The starting design is a nanobody directed at a Restriction system protein Mrr-like N-terminal domain-containing protein from a Poribacteria bacterium.

Target sequence: MNQARLPTKAQLEDKIIEVLLKNRLKNGRDAYMSGPNIGRKIGTYRQPYNTRASDPLSRIHYDILRRLKNEGRVEHSERIGWRLTETEYNGLTLNE

Starting nanobody: QVQLQESGGGLVQAGGSLRLSCAASGNFSLSLGAGWYRQAPGKEREFVAAIGFLGNTKYADSVKGRFTISRDNAKNTVYLQMNSLKPEDTAVYYCASINGRYWGQGTQVTVSS

Backbone model:
Amino acid sequence: MNQARLPTKAQLEDKIIEVLLKNRLKNGRDAYMSGPNIGRKIGTYRQPYNTRASDPLSRIHYDILRRLKNEGRVEHSERIGWRLTETEYNGLTLNE
Amino acid sequence: QVQLQESGGGLVQAGGSLRLSCAASGNFSLSLGAGWYRQAPGKEREFVAAIGFLGNTKYADSVKGRFTISRDNAKNTVYLQMNSLKPEDTAVYYCASINGRYWGQGTQVTVSS
Repeated sequence: MNQARLPTKAQLEDKIIEVLLKNRLKNGRDAYMSGPNIGRKIGTYRQPYNTRASDPLSRIHYDILRRLKNEGRVEHSERIGWRLTETEYNGLTLNE
Repeated sequence: QVQLQESGGGLVQAGGSLRLSCAASGNFSLSLGAGWYRQAPGKEREFVAAIGFLGNTKYADSVKGRFTISRDNAKNTVYLQMNSLKPEDTAVYYCASINGRYWGQGTQVTVSS
């Protein structure tokens, strides 16, 4: 019997990191991505025009982003969005 | 549940070759990168090789020129080609995601004199 699987927070974390990594590679070192765009890219955010209430999954990436920030893996700039820290980027790309 | 599964270990004579494989479960992608580590009896686990998101590689000095890490994203698999094996390469070899969150159970490599 097949069981639908929801992504774990760890799997969503890895997807967020991948999305931010791809954004930096495409758009440069200084590029940020907004929280809503991150949610759309990882598939957890739904635009409210399709529903009258937020899907609880659509906000889970903010909890993950805050944890990643506290761990020094991402950074936030008010009203701009999120990006990888230099330390995280260098680890993922094996740069020193 | 995410699993990394190593294979390809075994017994080989010095000077021989082995190729290790590490396959990830379908819910996790090794595209962010992966690495190989090893632990010999009575020693701490040590870095062997890594491949990053861009495909660039790093090696421990003790294996440079002899080992090659590679990746097949379509198969969600990372490889370690080990050539010119020496008895000091004897260890349990572990695959890990590049962020260190996921580890395999290890595969034994034994190099006899």

Residues are numbered sequentially along each chain, not by an antibody scheme. Every structure and outcome here is computed, with no laboratory measurement behind it.

The binder sits on a largely helical surface. In CDR1, Phe28 and Leu32 rest on the target's Asp14, with Leu32 also reaching Glu18. In CDR2, Phe53 lies against the target's Leu21, Lys22 and Leu25, while its neighbours follow the stretch from Leu92 to Glu96. In CDR3, Ile98 meets the target's Leu92 and Leu94, and Arg101 forms a salt bridge with its Glu13. Each step edits the incumbent, the best design so far.

Problem: What happens when the binder takes S29V in CDR1 and F53Y in CDR2?

Solution: The pair ranks better and is carried forward. Val29 rests on target Asp14, where serine had no lasting contact, and binder Phe28 picks up target Lys15. Tyr53 loses the target's Lys22 but keeps Leu21, Leu25 and a backbone hydrogen bond with Leu92. Neither edit can be credited alone.

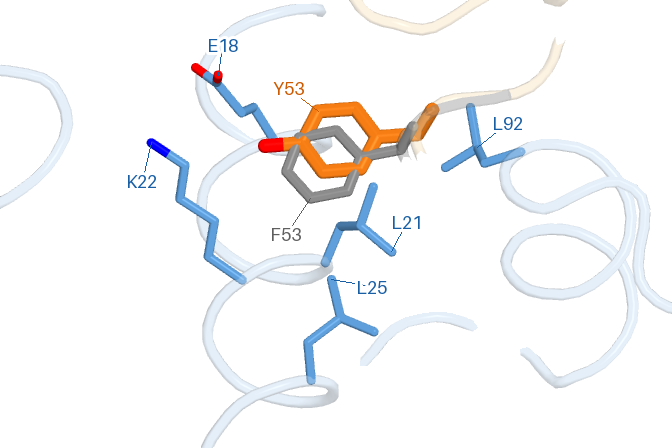
F53Y near target Leu21, Leu25 and Leu92, with the old side chain gray, the new orange and the target blue. Throughout, dashed lines are the polar contacts of just the one model drawn; a bond that most other predictions lack is treated as absent in the text.

Problem: How does L32E, in CDR1, fare?

Solution: It ranks far worse. Leucine lay against target Asp14 and Glu18, and with glutamate the model cannot place the binder reliably. Repulsion among the acids is a likely cause.

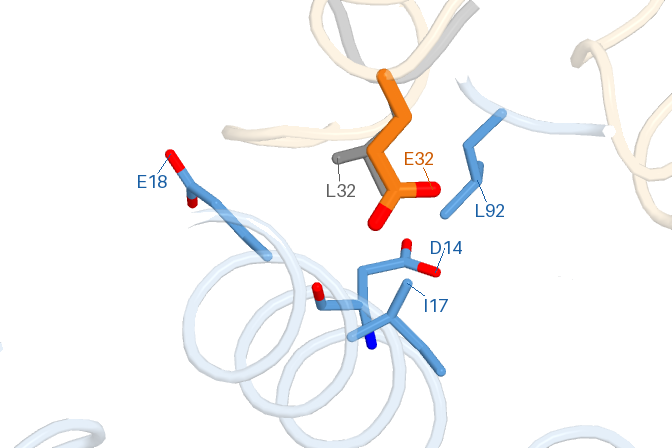
L32E with target Asp14, Ile17 and Glu18.

Problem: What about N27E with L32Y, both in CDR1?

Solution: This variant ranks worse. Glu27 loses asparagine's faint contact with target Gln11 and Asp14. Tyr32 keeps leucine's partners, adds target Ile17 and Leu92, and hydrogen-bonds to the Asp14 backbone. The added acid or the larger ring could be responsible.

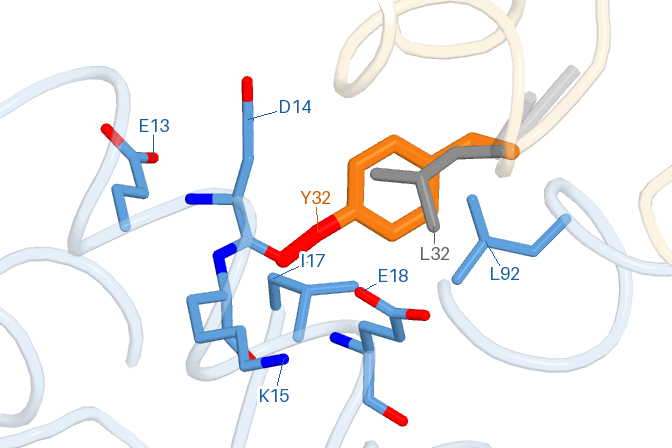
L32Y with target Asp14, Ile17, Glu18 and Leu92.

Problem: Where does N27S with the CDR2 edit G52N land?

Solution: It ranks worse. Ser27 hydrogen-bonds to target Asp14, as do the backbones of binder Phe28 and Val29. Asn52 presses on target Thr93 and Leu94, where glycine only brushed Leu92 and Leu94. However, binder Tyr53 loses its backbone bond with Leu92 and binder Leu54 leaves Thr93, suggesting a displaced CDR2.

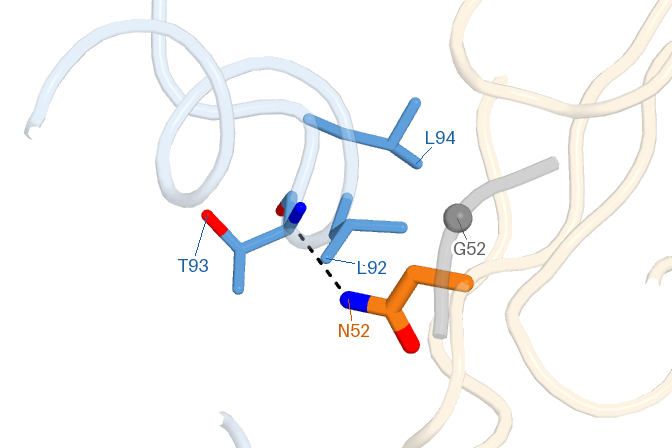
G52N beside target Leu92, Thr93 and Leu94.

Problem: What follows from G26S in CDR1 plus Y53D?

Solution: The design ranks far worse, and its placement becomes uncertain. Gly26 had a backbone hydrogen bond to target Gln11, and Tyr53 covered target Leu21 and Leu25. A short, charged aspartate probably suits those leucines poorly, though this step does not isolate it.

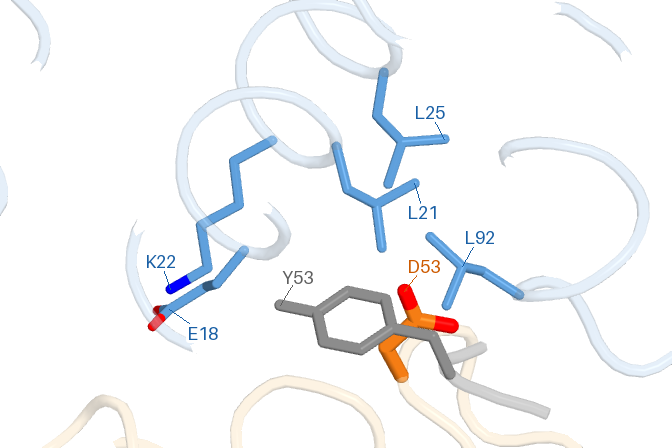
Y53D with target Glu18, Leu21 and Leu25.

Problem: How do the adjacent CDR2 edits I51Y and G52L compare with the incumbent?

Solution: Together they rank far worse, leaving no trustworthy pose. Both original residues grazed target Leu94, and Gly52 also grazed Leu92. Larger side chains may crowd this close approach or distort the loop.

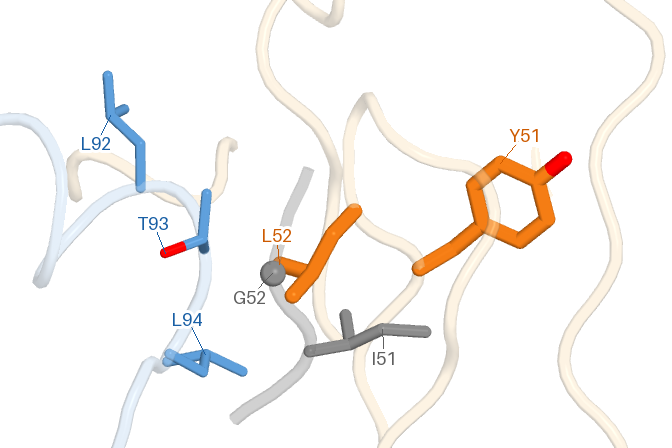
I51Y and G52L beside target Leu92, Thr93 and Leu94.

Problem: What do G26T and the CDR2 edit K58D do?

Solution: They rank worse. Thr26 leans on target Gln11 in place of glycine's backbone bond, and binder Phe28 loses target Lys15. Lys58 lay along target Leu94 and hydrogen-bonded to the Glu96 backbone, whereas Asp58 hardly reaches Leu94. An acid near Glu96 may contribute to the drop.

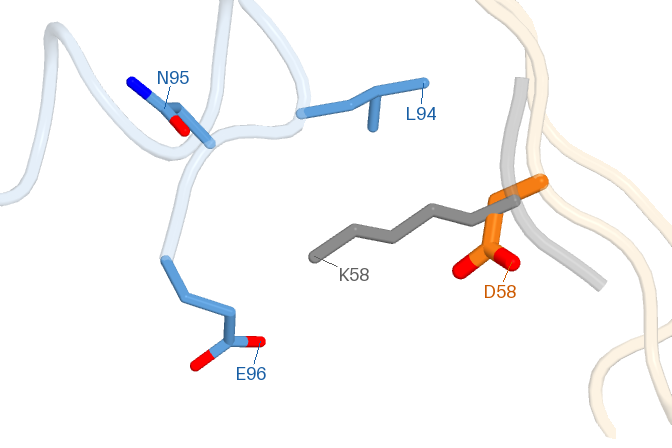
K58D near target Leu94 and Glu96.

Problem: Does G100Q, in CDR3, change the ranking?

Solution: It ranks about level, so the incumbent stays. Neither glycine nor glutamine holds a contact with the target, which plausibly explains the tolerance.

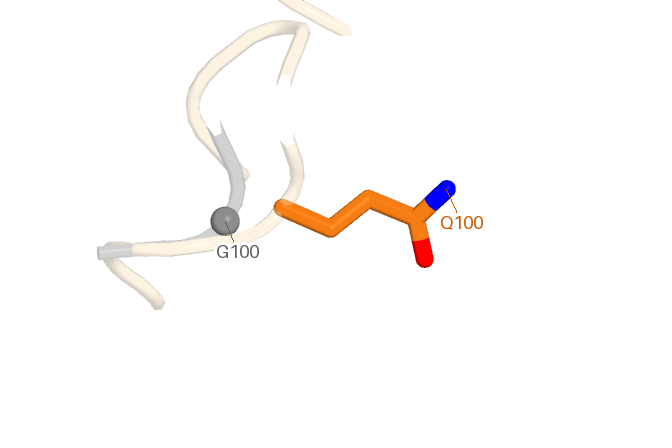
G100Q, with no target residue close enough to draw.

Problem: How does G52N do by itself?

Solution: Alone it ranks far worse, with no dependable pose. Glycine's light approach to target Leu92 and Leu94 seems to leave little room for a side chain. The contacts do not settle why the drop is smaller alongside N27S.

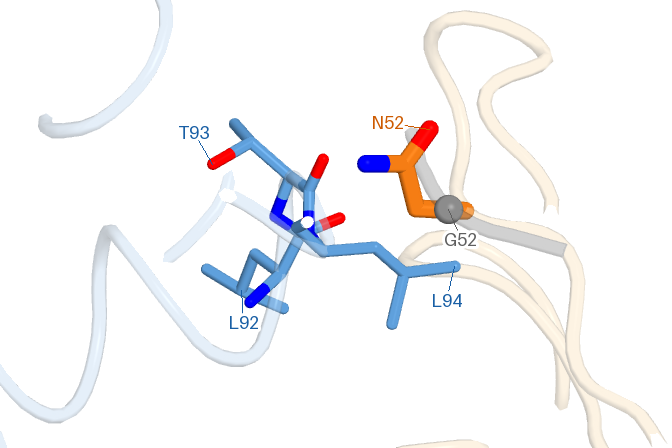
G52N laid onto the earlier design's pose, beside target Leu92, Thr93 and Leu94.

Problem: What is the effect of R101K in CDR3?

Solution: Lysine ranks better, and this design becomes the incumbent. Like arginine, it forms a salt bridge with target Glu13 and sits near the like-charged Arg73; it also approaches target Arg67. Binder Tyr53 now lies against target Glu18. That shift may help, but the local contacts do not explain the gain.

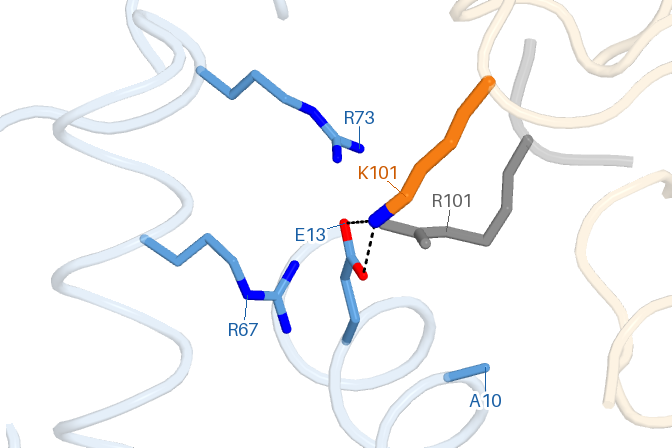
R101K with target Glu13, Arg67 and Arg73.

Problem: How does V29K, in CDR1, turn out?

Solution: It ranks worse. Valine rested on target Asp14, but lysine finds no stable partner despite its complementary charge. A compact nonpolar side chain appears to sit here more readily.

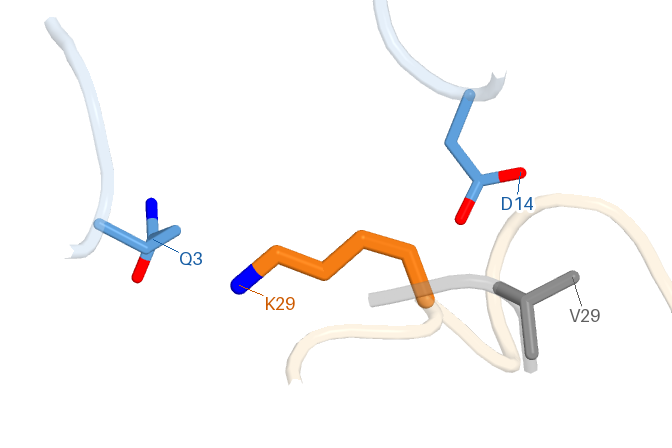
V29K with target Gln3 and Asp14.

Problem: What comes of G26L together with N99K in CDR3?

Solution: The combination ranks worse. Leu26 trades glycine's backbone bond to target Gln11 for packing. Asn99 only skimmed target Arg73, whereas Lys99 forms a salt bridge with target Glu88, and binder Lys101 adds one with Asp14. Possibly outweighing these, binder Tyr53 loses its packing on target Glu18, and binder Lys58 its bond to the Leu94 backbone.

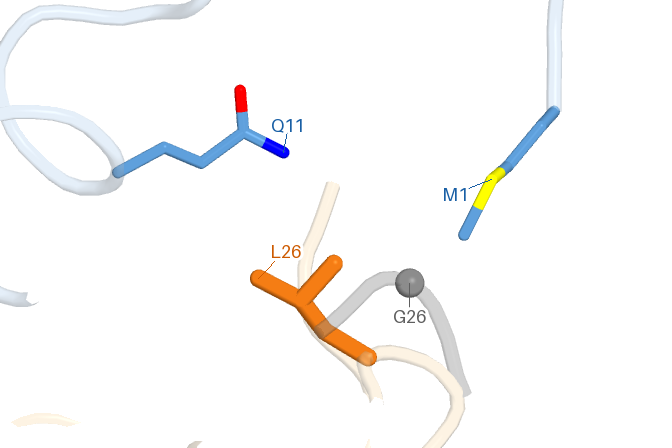
G26L near target Met1 and Gln11, with the old binder laid onto the new pose.

Problem: Where does Y53T rank?

Solution: It ranks far worse. Threonine keeps target Leu21 and the backbone pairing with Leu92, even adding a bond to that backbone. It loses tyrosine's packing on target Glu18 and Leu25 and the hydrogen bond to Glu18. The ring's reach across this helix appears to matter.

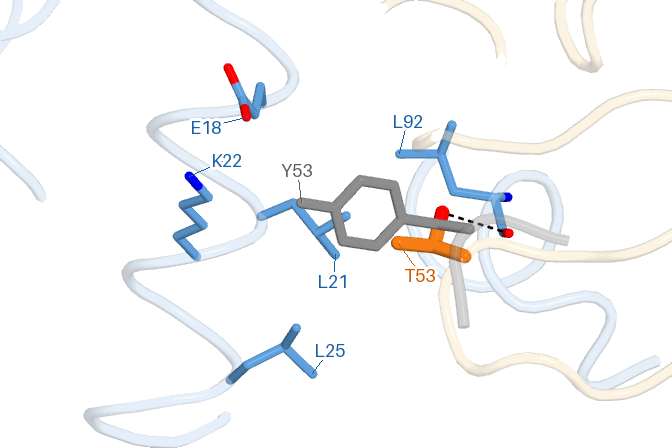
Y53T with target Glu18, Leu21, Leu25 and Leu92.

Problem: What does N99Y do?

Solution: This edit ranks worse. Where asparagine skimmed target Arg73, tyrosine hydrogen-bonds to target Glu88 and lies against Glu88 and Gly91. Meanwhile binder Ala50 and Ile98 lose target Leu94, and binder Tyr53 loses its packing on Glu18. The new contacts may pull the binder off its existing seat.

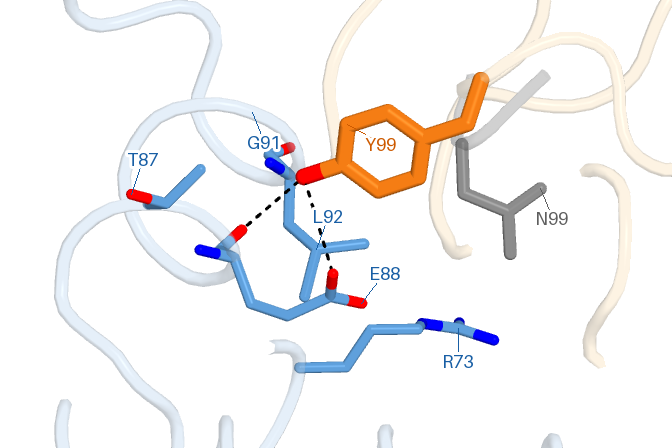
N99Y with target Arg73, Glu88 and Gly91.

Problem: And I98Y, one position earlier in CDR3?

Solution: It ranks better and is kept. Isoleucine touched target Gly91, Leu92 and Leu94. Tyrosine gives up Leu94 but adds packing on target Glu88 and hydrogen bonds to Arg73 and Glu88, while binder Leu54 loses target Thr93. A ring with a polar tip seems well matched to this nonpolar patch with its charged rim.

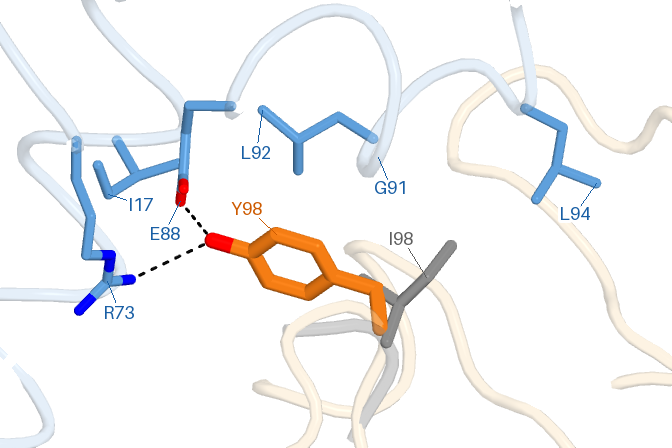
I98Y with target Arg73, Glu88, Gly91 and Leu92.

Problem: How does F28S, in CDR1, compare?

Solution: The ranking is essentially unchanged, and the incumbent stands. Phenylalanine's packing on target Asp14 and Lys15 gives way to a hydrogen bond from the binder's backbone to Asp14, so the ring looks dispensable.

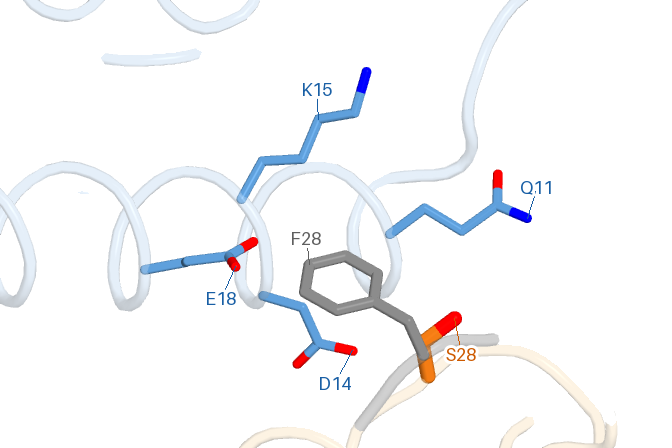
F28S with target Asp14 and Lys15.

The best design carries S29V, F53Y, I98Y and R101K. It ranks far better than the start, and its interface is predicted with confidence.

Final sequence: QVQLQESGGGLVQAGGSLRLSCAASGNFVLSLGAGWYRQAPGKEREFVAAIGYLGNTKYADSVKGRFTISRDNAKNTVYLQMNSLKPEDTAVYYCASYNGKYWGQGTQVTVSS

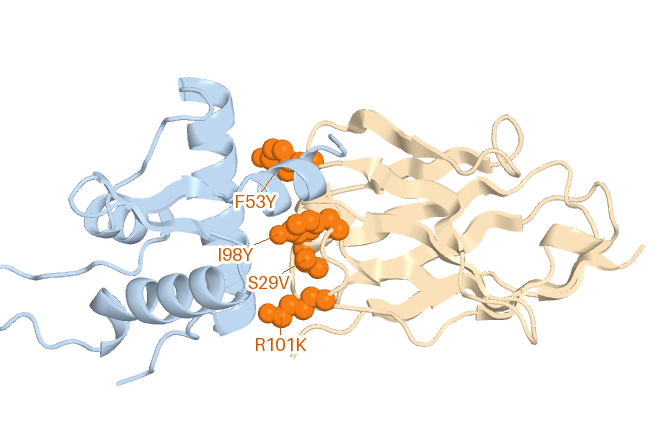
The whole final complex, with the target pale blue, the binder pale orange and the changed side chains as orange spheres.

Against this target, the predictions favor an aromatic residue at binder position 53, spanning the target's Glu18, Leu21 and Leu25 while its backbone pairs with Leu92. They favor tyrosine at binder position 98, reaching target Arg73 and Glu88, and lysine at 101, facing target Glu13. Near target Asp14, they favor the binder's nonpolar Val29 and Leu32. Binder Gly52 is best left without a side chain. Binder Gly26 and Lys58 also look worth keeping, though they were changed only in pairs, while positions 28 and 100 tolerate the replacements tried.

The predictions disfavor an acid at binder position 32, a short side chain at 53, lysine at 29 and tyrosine at 99. Extra hydrogen bonds or salt bridges seem a poor trade when they disturb CDR2's modelled hold on the target's helix and on its Leu92 to Leu94 stretch.